# A nanobody at the phenylalanine loop of a DUF2922 protein

A phenylalanine sits beside a valine in a loop of the target, a DUF2922 domain-containing protein from Bacillota. Nearby lie a helix bearing both charged and hydrophobic side chains, and a strand that runs into another loop. The structures and binding effects described here are inferred by computation, not observed in experiments.

Target sequence: MADKRLQLEFRNESDKKVRISVDSPRDDLTEAEVRTAMEDIIARNVFNSSGGDLVNIAGARIITTDVTELTL

Starting nanobody: EVQLVESGGGLVQPGGSLRLSCAASGVPFAIARMGWFRQAPGKGREFVATHPALLTGGRTNYADSVKGRFTISRDNAGNSVYLQMNSLRAEDTAVYYCLFEYEYYAPGIPNPDYWGQGTQVTVSS

Here is the predicted structure of the unmutated complex.
Amino acid sequence: MADKRLQLEFRNESDKKVRISVDSPRDDLTEAEVRTAMEDIIARNVFNSSGGDLVNIAGARIITTDVTELTL
Amino acid sequence: EVQLVESGGGLVQPGGSLRLSCAASGVPFAIARMGWFRQAPGKGREFVATHPALLTGGRTNYADSVKGRFTISRDNAGNSVYLQMNSLRAEDTAVYYCLFEYEYYAPGIPNPDYWGQGTQVTVSS
């Protein structure tokens, strides 16, 4: 089975990376949609991290995991 | 600051329709699962419907008691979520609450639920 996760990385006010992971992202996501979402997350400033508010985009990635069950 | 404000409740006859609105200011819709719960007099809160976050590929979900009669939708541009209620019955009488929860995992960041103040729906002759 293949599972997908979208990892959104930000920098906070202490210049530390903060990762927010989203399970089962849409298959049709564009880079523009992801950037817009990340900018919105920063602008709304709703998260408290240990190093302050999220202030910059640091990156984003989609991770796909394949699991093959072995018959023993 | 996050605020959820419900509107559109009222008195309606059985078989009638109402459309509830939830204005969701400050909500990052990209990662917010939006939903509706209701609470009838003397009862606990009951799940009604959910709509997945914008970034996820999930489906809307409904309580069995409302399937085929209620429809949840969201307006991304207007930061609003809606509940279209058709074929209303006396047992649908309740205070209806808009809520959201984030669909993410992030160590060290709290992920609380957020609830509105509710809007009254009364279905009576």

Numbering is sequential along each chain and follows no antibody scheme. At the start, the binder's CDR1 lies against the target's helix and Phe47 loop. CDR2 hydrogen-bonds through its backbone to target Ser24 and Arg26, while CDR3 covers target Ile20, Val46 and Phe47. Every mutation is in the binder, and each trial is compared with the working design, the best one so far.

## The helix and the hydrophobic patch

The first trial combines Pro28Thr, Thr56Arg, Tyr105Ser and Asp113Ser, and the complex is predicted to be tighter. Pro28 rests against target Arg44 and Val46, whereas threonine hydrogen-bonds to Asp40 and meets Ile41, plausibly suiting a half-polar, half-greasy surface. Arg56 turns a glancing contact into packing against target Val22 and a hydrogen bond to the Asp23 backbone. Ser105 keeps the backbone bond to target Ser21, and position 113 stays clear of the interface. Credit cannot be divided, and all four mutations enter the working design.

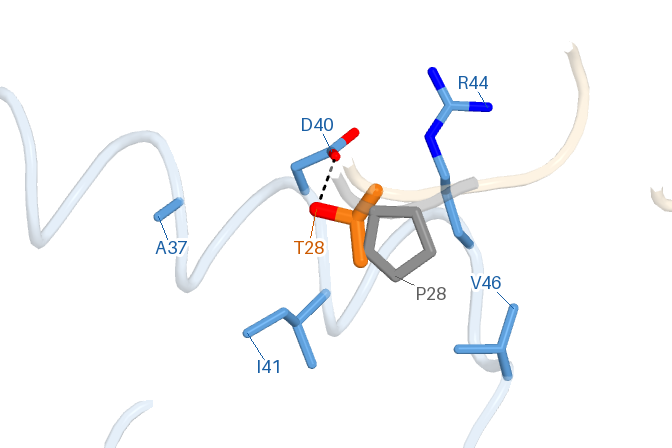
Pro28Thr near target Asp40, Ile41 and Arg44, with the old side chain gray, the new one orange and target residues blue. Dashes in these pictures mark polar contacts in a single prediction; the discussion ignores those that don't recur across predictions.

With Phe29Ala and Tyr104Trp, computed binding goes up. The larger ring at 104 keeps target Ile20 and Phe47 and extends to Val46, while position 29 gives up a faint contact with target Asp40. Broader hydrophobic coverage may help, although the binder's Ala30, Ile31 and Leu55 lose some packing. Both mutations are carried forward.

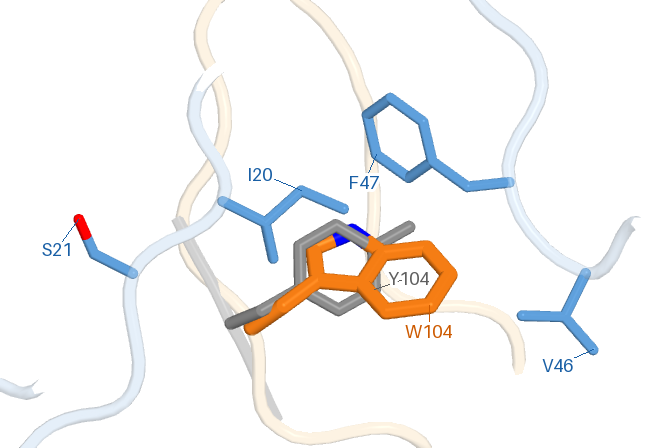
Tyr104Trp beside target Ile20, Val46 and Phe47.

In silico, the affinity of the Thr28His and Gly57Trp variant declines sharply. Histidine still touches target Asp40 but loses threonine's hydrogen bond and its contact with Ile41. Trp57 keeps the backbone bond to target Ser24 and gains nothing for its bulk. Either could be responsible, and the working design stands.

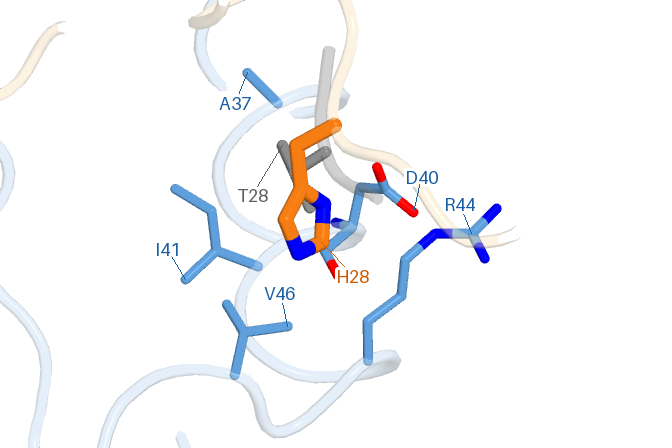
Thr28His with target Asp40 and Ile41.

The next trial, Ala32Gly with Trp104Val, is predicted to help binding. Valine holds target Ile20 and Phe47 but lets go of Val46, and position 32 has no lasting contact in either form. The binder's Ile31 and Tyr102 gain packing against Phe47, and Ala106 shifts from Phe47 to Ile20. The benefit may lie in how these neighbours fit together, since size at 104 shows no simple trend. Both mutations join the working design.

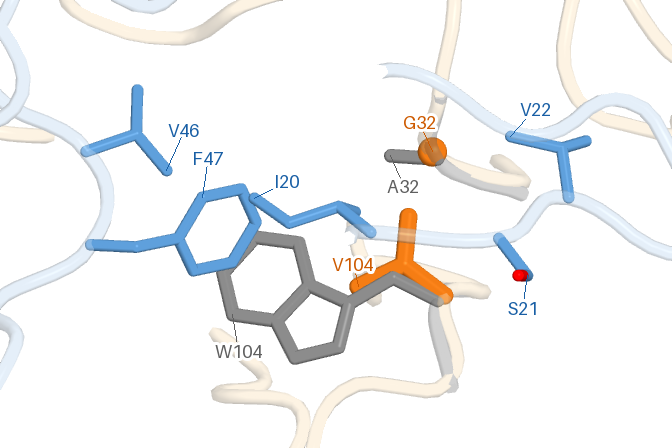
Trp104Val and Ala32Gly, shown with target Ile20, Val46 and Phe47.

## The CDR2 contact and its flanks

Ala30Trp and Arg56Asp together yield a looser modelled binder. Where alanine only grazes target Ala37, tryptophan spreads along the helix from Glu33 to Asp40. Aspartate, however, loses arginine's hold on target Val22 and the Asp23 backbone, and brings a negative charge near an acidic residue. That may outweigh the added helix contact, and neither mutation is kept.

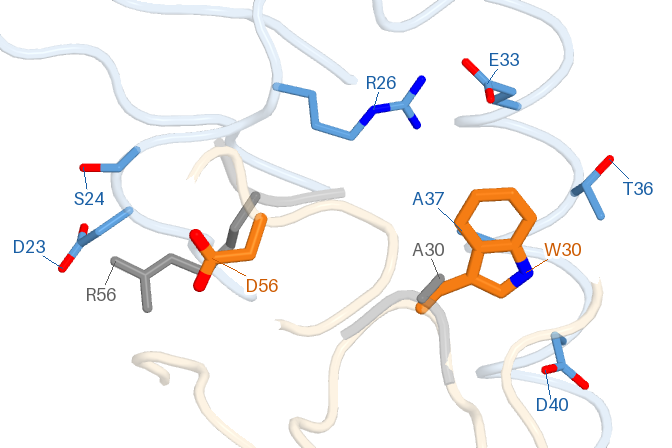
Arg56Asp and Ala30Trp with target Asp23, Glu33, Ala37 and Asp40.

The complex bearing Thr28Pro, Arg56Ile, Tyr102Arg and Val104Tyr is predicted to be much looser. Pro28 touches target Ile41, Val46 and Phe47 but cannot donate a hydrogen bond to Asp40. Ile56 likewise keeps target Val22 without the bond to Asp23. Arg102 leaves the Val46 and Phe47 patch that tyrosine covers, while Tyr104 has the same partners as valine. The lost bonds and lost aromatic packing are plausible causes, and the set is discarded.

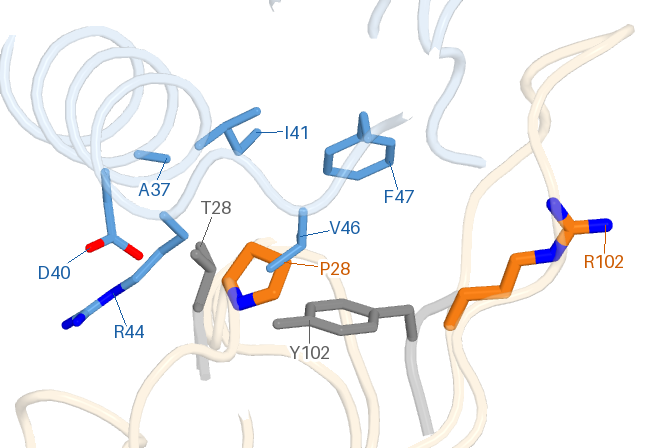
Thr28Pro and Tyr102Arg near target Asp40, Ile41, Val46 and Phe47.

With Leu54Tyr and Pro107Leu, expected binding goes down. Tyr54 preserves the backbone bond to target Arg26 and adds packing and a hydrogen bond to Glu33. Position 107 loses a light touch on target Arg19, and the binder's Ala106 slips off target Ile20. Removing proline may loosen CDR3, but the contacts do not clearly explain the result. The working design stays.

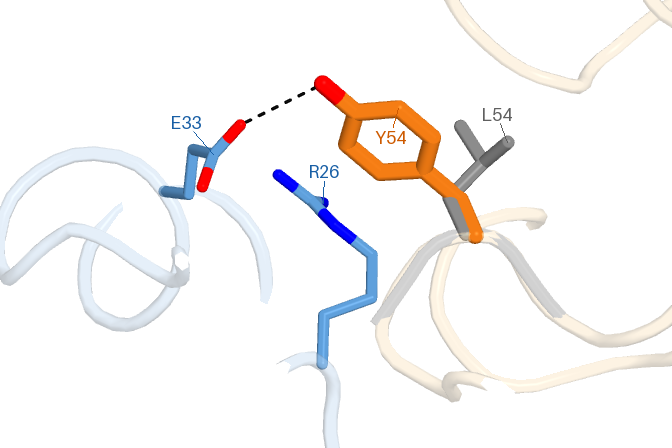
Leu54Tyr beside target Arg26 and Glu33.

For Ala30Val, Leu55Val, Arg56Tyr and Pro107Ala, computed affinity falls steeply. Val55 keeps its backbone bond with target Arg26, but the shorter side chain trades target Leu29 for Val22. Tyr56 lies against target Val22 and Asp23 without arginine's hydrogen bond. Val30 only brushes the helix, and Ala107 makes no lasting contact. The altered CDR2 fit is a likely contributor, and the variant is dropped.

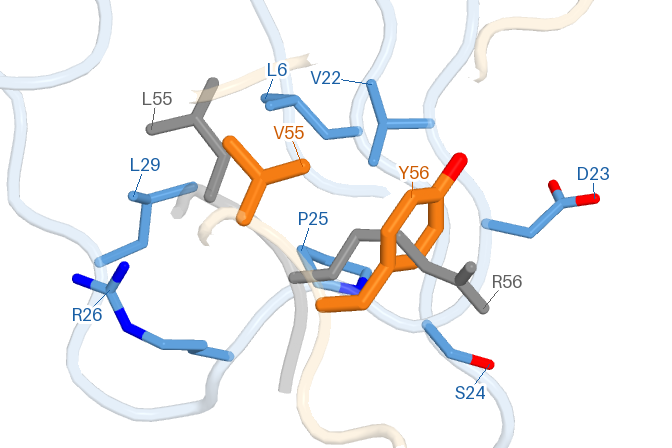
Leu55Val and Arg56Tyr among target Val22, Asp23, Arg26 and Leu29.

Gly26Tyr, Ile31Tyr, Leu54Gln and Leu55Trp are predicted to hurt binding severely. No reliable arrangement of the complex emerges, so the new contacts are unknown. In the working design, Ile31 fits against target Ile41 and Phe47, and Leu55 against target Leu29. Large rings might crowd both places, but this is conjecture. None of the mutations is retained.

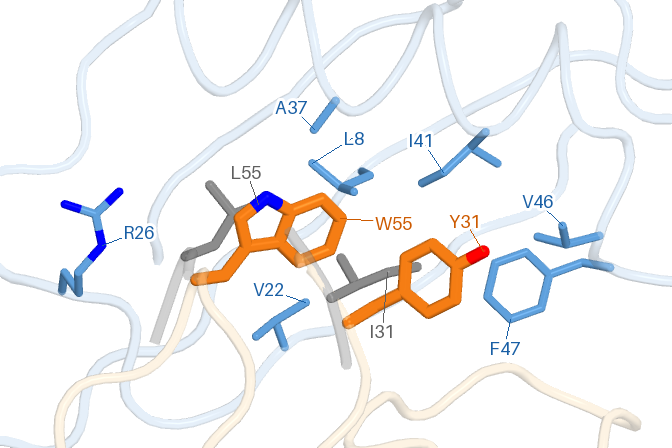
Leu55Trp and Ile31Tyr with target Arg26, Ile41 and Phe47.

## CDR1 along the helix

Applied together, Thr28Arg, Leu54Gln, Gly57Gln and Ser105Val give a looser predicted complex. Arg28 lies against target Thr36 and Asp40, but bonds to Asp40 only through backbone and gives up Ile41. Positions 54, 57 and 105 keep their backbone bonds, and Gln57 adds contact with target Arg26. The binder's Tyr102 gains a bond to Asp40, while Ile31 parts from target Phe47. Poorer hydrophobic packing may explain the decline, and the set is left behind.

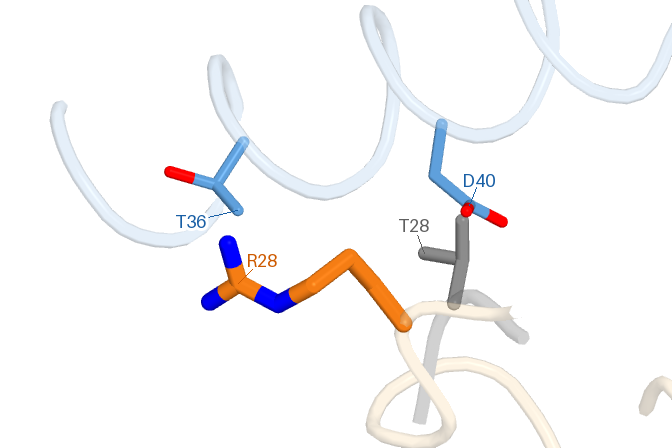
Thr28Arg near target Thr36 and Asp40, with the old binder laid onto the new pose.

The complex carrying Thr28Arg and Ala30Leu is likely to be far looser. Arg28 behaves as before, and the binder's Ile31 again loses target Phe47. Leu30 goes beyond alanine's light touch to press against target Thr36 and Ala37. Long side chains here may displace CDR1 from the hydrophobic patch, and a positive charge near Asp40 does not appear to compensate. The working design is unchanged.

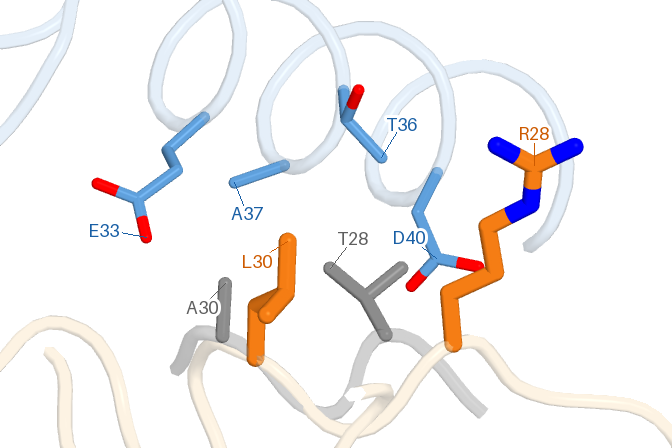
Thr28Arg and Ala30Leu near target Thr36, Ala37 and Asp40, with the old binder superposed on the new pose.

## The strand and the phenylalanine loop

With Arg56Ser, Val104Tyr, Asn111Thr and Pro112Leu, modelled binding weakens. Serine seems too short to keep arginine's contacts with target Val22 and Asp23. Tyr104 still meets target Ile20 and Phe47, but the binder's Tyr102 loses Phe47, perhaps through competition for space. Thr111 stays away from the target and Leu112 only skims its Val46. The mutations are set aside.

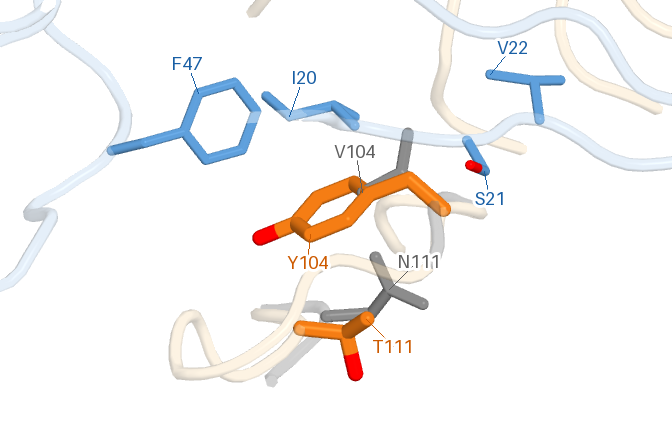
Val104Tyr and Asn111Thr, shown with target Ile20 and Phe47.

In silico, the Arg56Asn and Gly57Ile variant also declines in affinity. Asparagine preserves the bond to the target's Asp23 backbone but not the packing against Val22. Ile57 keeps its bond to target Ser24 and adds contact with Pro25 and Arg26. Arginine may be valuable because it supplies both a hydrocarbon stem and a donor tip, though glycine's flexibility could also matter. Neither mutation is adopted.

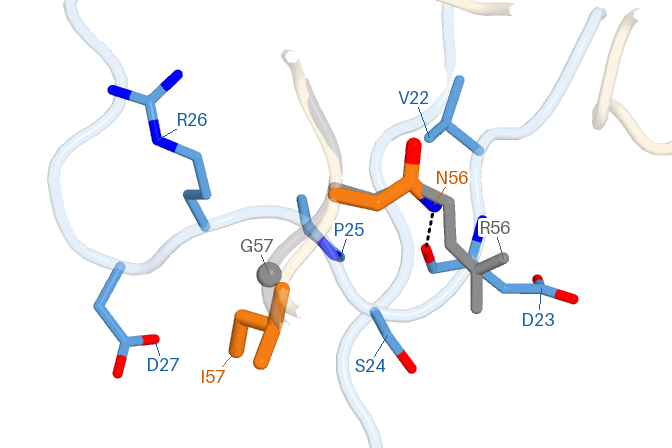
Arg56Asn and Gly57Ile along target Val22 through Arg26.

Val27Tyr, Thr28Lys, Ile31Asn and Val104Ile are expected to damage binding greatly. The complex cannot be modelled with confidence. The replaced residues engage target Arg44, Asp40, Ile41, Phe47 and Ile20, so much of the interface changes at once. Polar asparagine seems ill suited to Ile31's hydrophobic seat, but blame cannot be assigned. The working design holds.

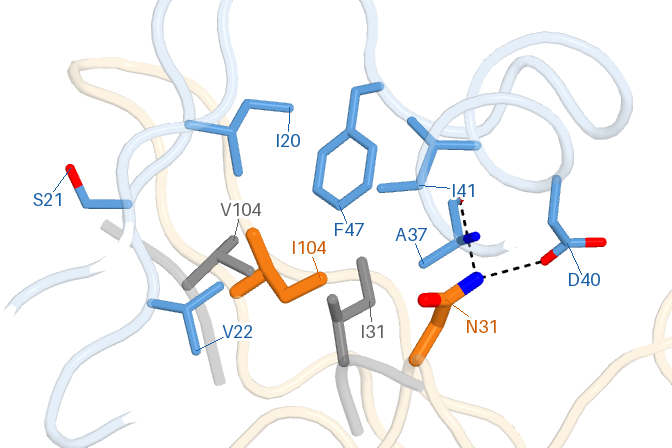
Val104Ile and Ile31Asn with target Ile20, Ile41 and Phe47.

Ala106Asn with Pro107Val yields a binder predicted to be about equivalent to the working design. Asn106 only skirts target Arg19 and Ile20, where alanine sits against Ile20. Val107 loses proline's faint contact, and the binder's Ile109 comes away from target Phe47. This edge of CDR3 appears fairly tolerant, but the pair brings no gain and is not kept.

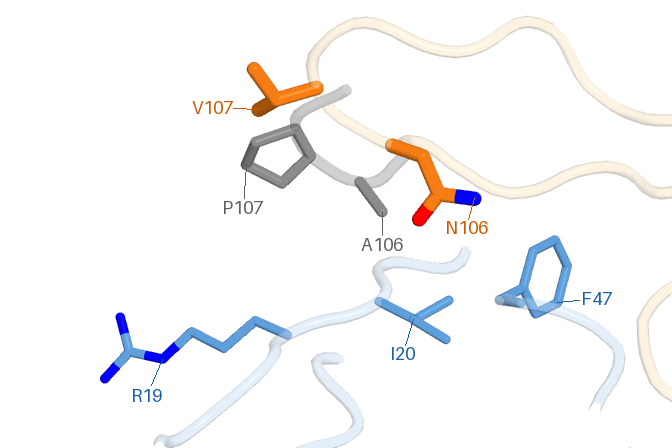
Ala106Asn and Pro107Val near target Arg19, Ile20 and Phe47.

The complex with Ile31Leu, Leu55Asp, Tyr102Gly and Pro107Asp is predicted to be much looser. No trustworthy binding geometry is found. Glycine removes the ring that covers target Val46 and Phe47, and aspartate puts a charge where leucine meets target Leu29. Both are plausible liabilities, though neither is tested alone. The set is rejected.

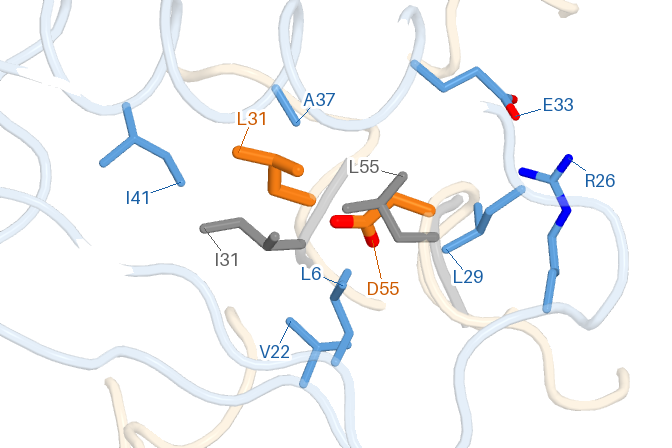
Leu55Asp and Ile31Leu near target Leu29 and Ile41, with the variant laid onto the earlier design's pose.

With Tyr102Pro and Ile109Thr, computed binding drops sharply. Proline abandons tyrosine's contacts with target Val46 and Phe47, and Thr109 only grazes the Phe47 that isoleucine rests against. Because Ile109 loses that contact in an earlier trial with little net effect, position 102 is the stronger suspect. The working design is retained.

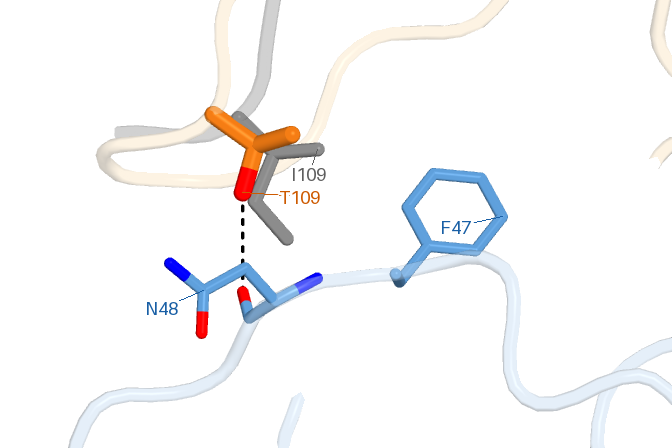
Ile109Thr beside target Phe47 and Asn48.

## The whole interface

The best design comes from the fourth trial and carries Pro28Thr, Phe29Ala, Ala32Gly, Thr56Arg, Tyr104Val, Tyr105Ser and Asp113Ser. It is predicted to bind far better than the starting nanobody, with moderate confidence in the modelled interface.

Final design: EVQLVESGGGLVQPGGSLRLSCAASGVTAAIGRMGWFRQAPGKGREFVATHPALLRGGRTNYADSVKGRFTISRDNAGNSVYLQMNSLRAEDTAVYYCLFEYEVSAPGIPNPSYWGQGTQVTVSS

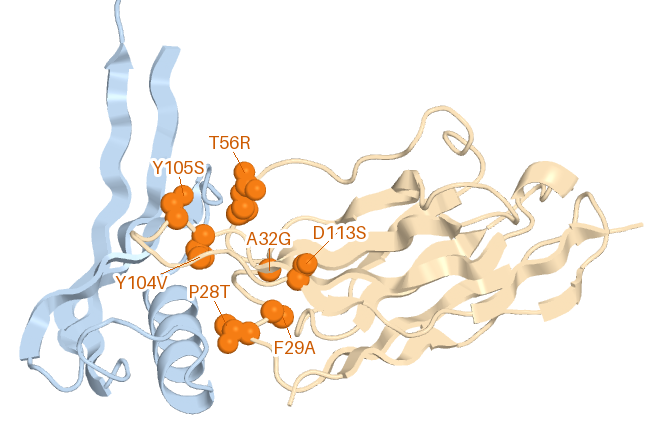
The final complex, with the target pale blue, the binder pale orange and side chains that differ from the start as orange spheres.

The predictions favor a close-fitting hydrophobic cluster around target Phe47, formed by the binder's Ile31, aromatic Tyr102, compact Val104 and Ile109. Val104 and Ala106 also cover target Ile20. On the helix, they favor a small hydrogen-bond donor at binder position 28, where threonine serves both Asp40 and Ile41. In CDR2, they favor Leu55 against target Leu29, and Arg56 spanning target Val22 and the Asp23 backbone. Backbone bonds from binder positions 27, 54, 55, 57 and 105 complete the interface.

Since every trial combines mutations, these preferences remain inferences. The predictions argue against enlarging binder Ala30 or Gly57, placing long or bulky residues at 28, giving up either of Arg56's roles, or removing the ring at 102. Added contact at the rim is not predicted to pay when the central packing or hydrogen bonds are lost.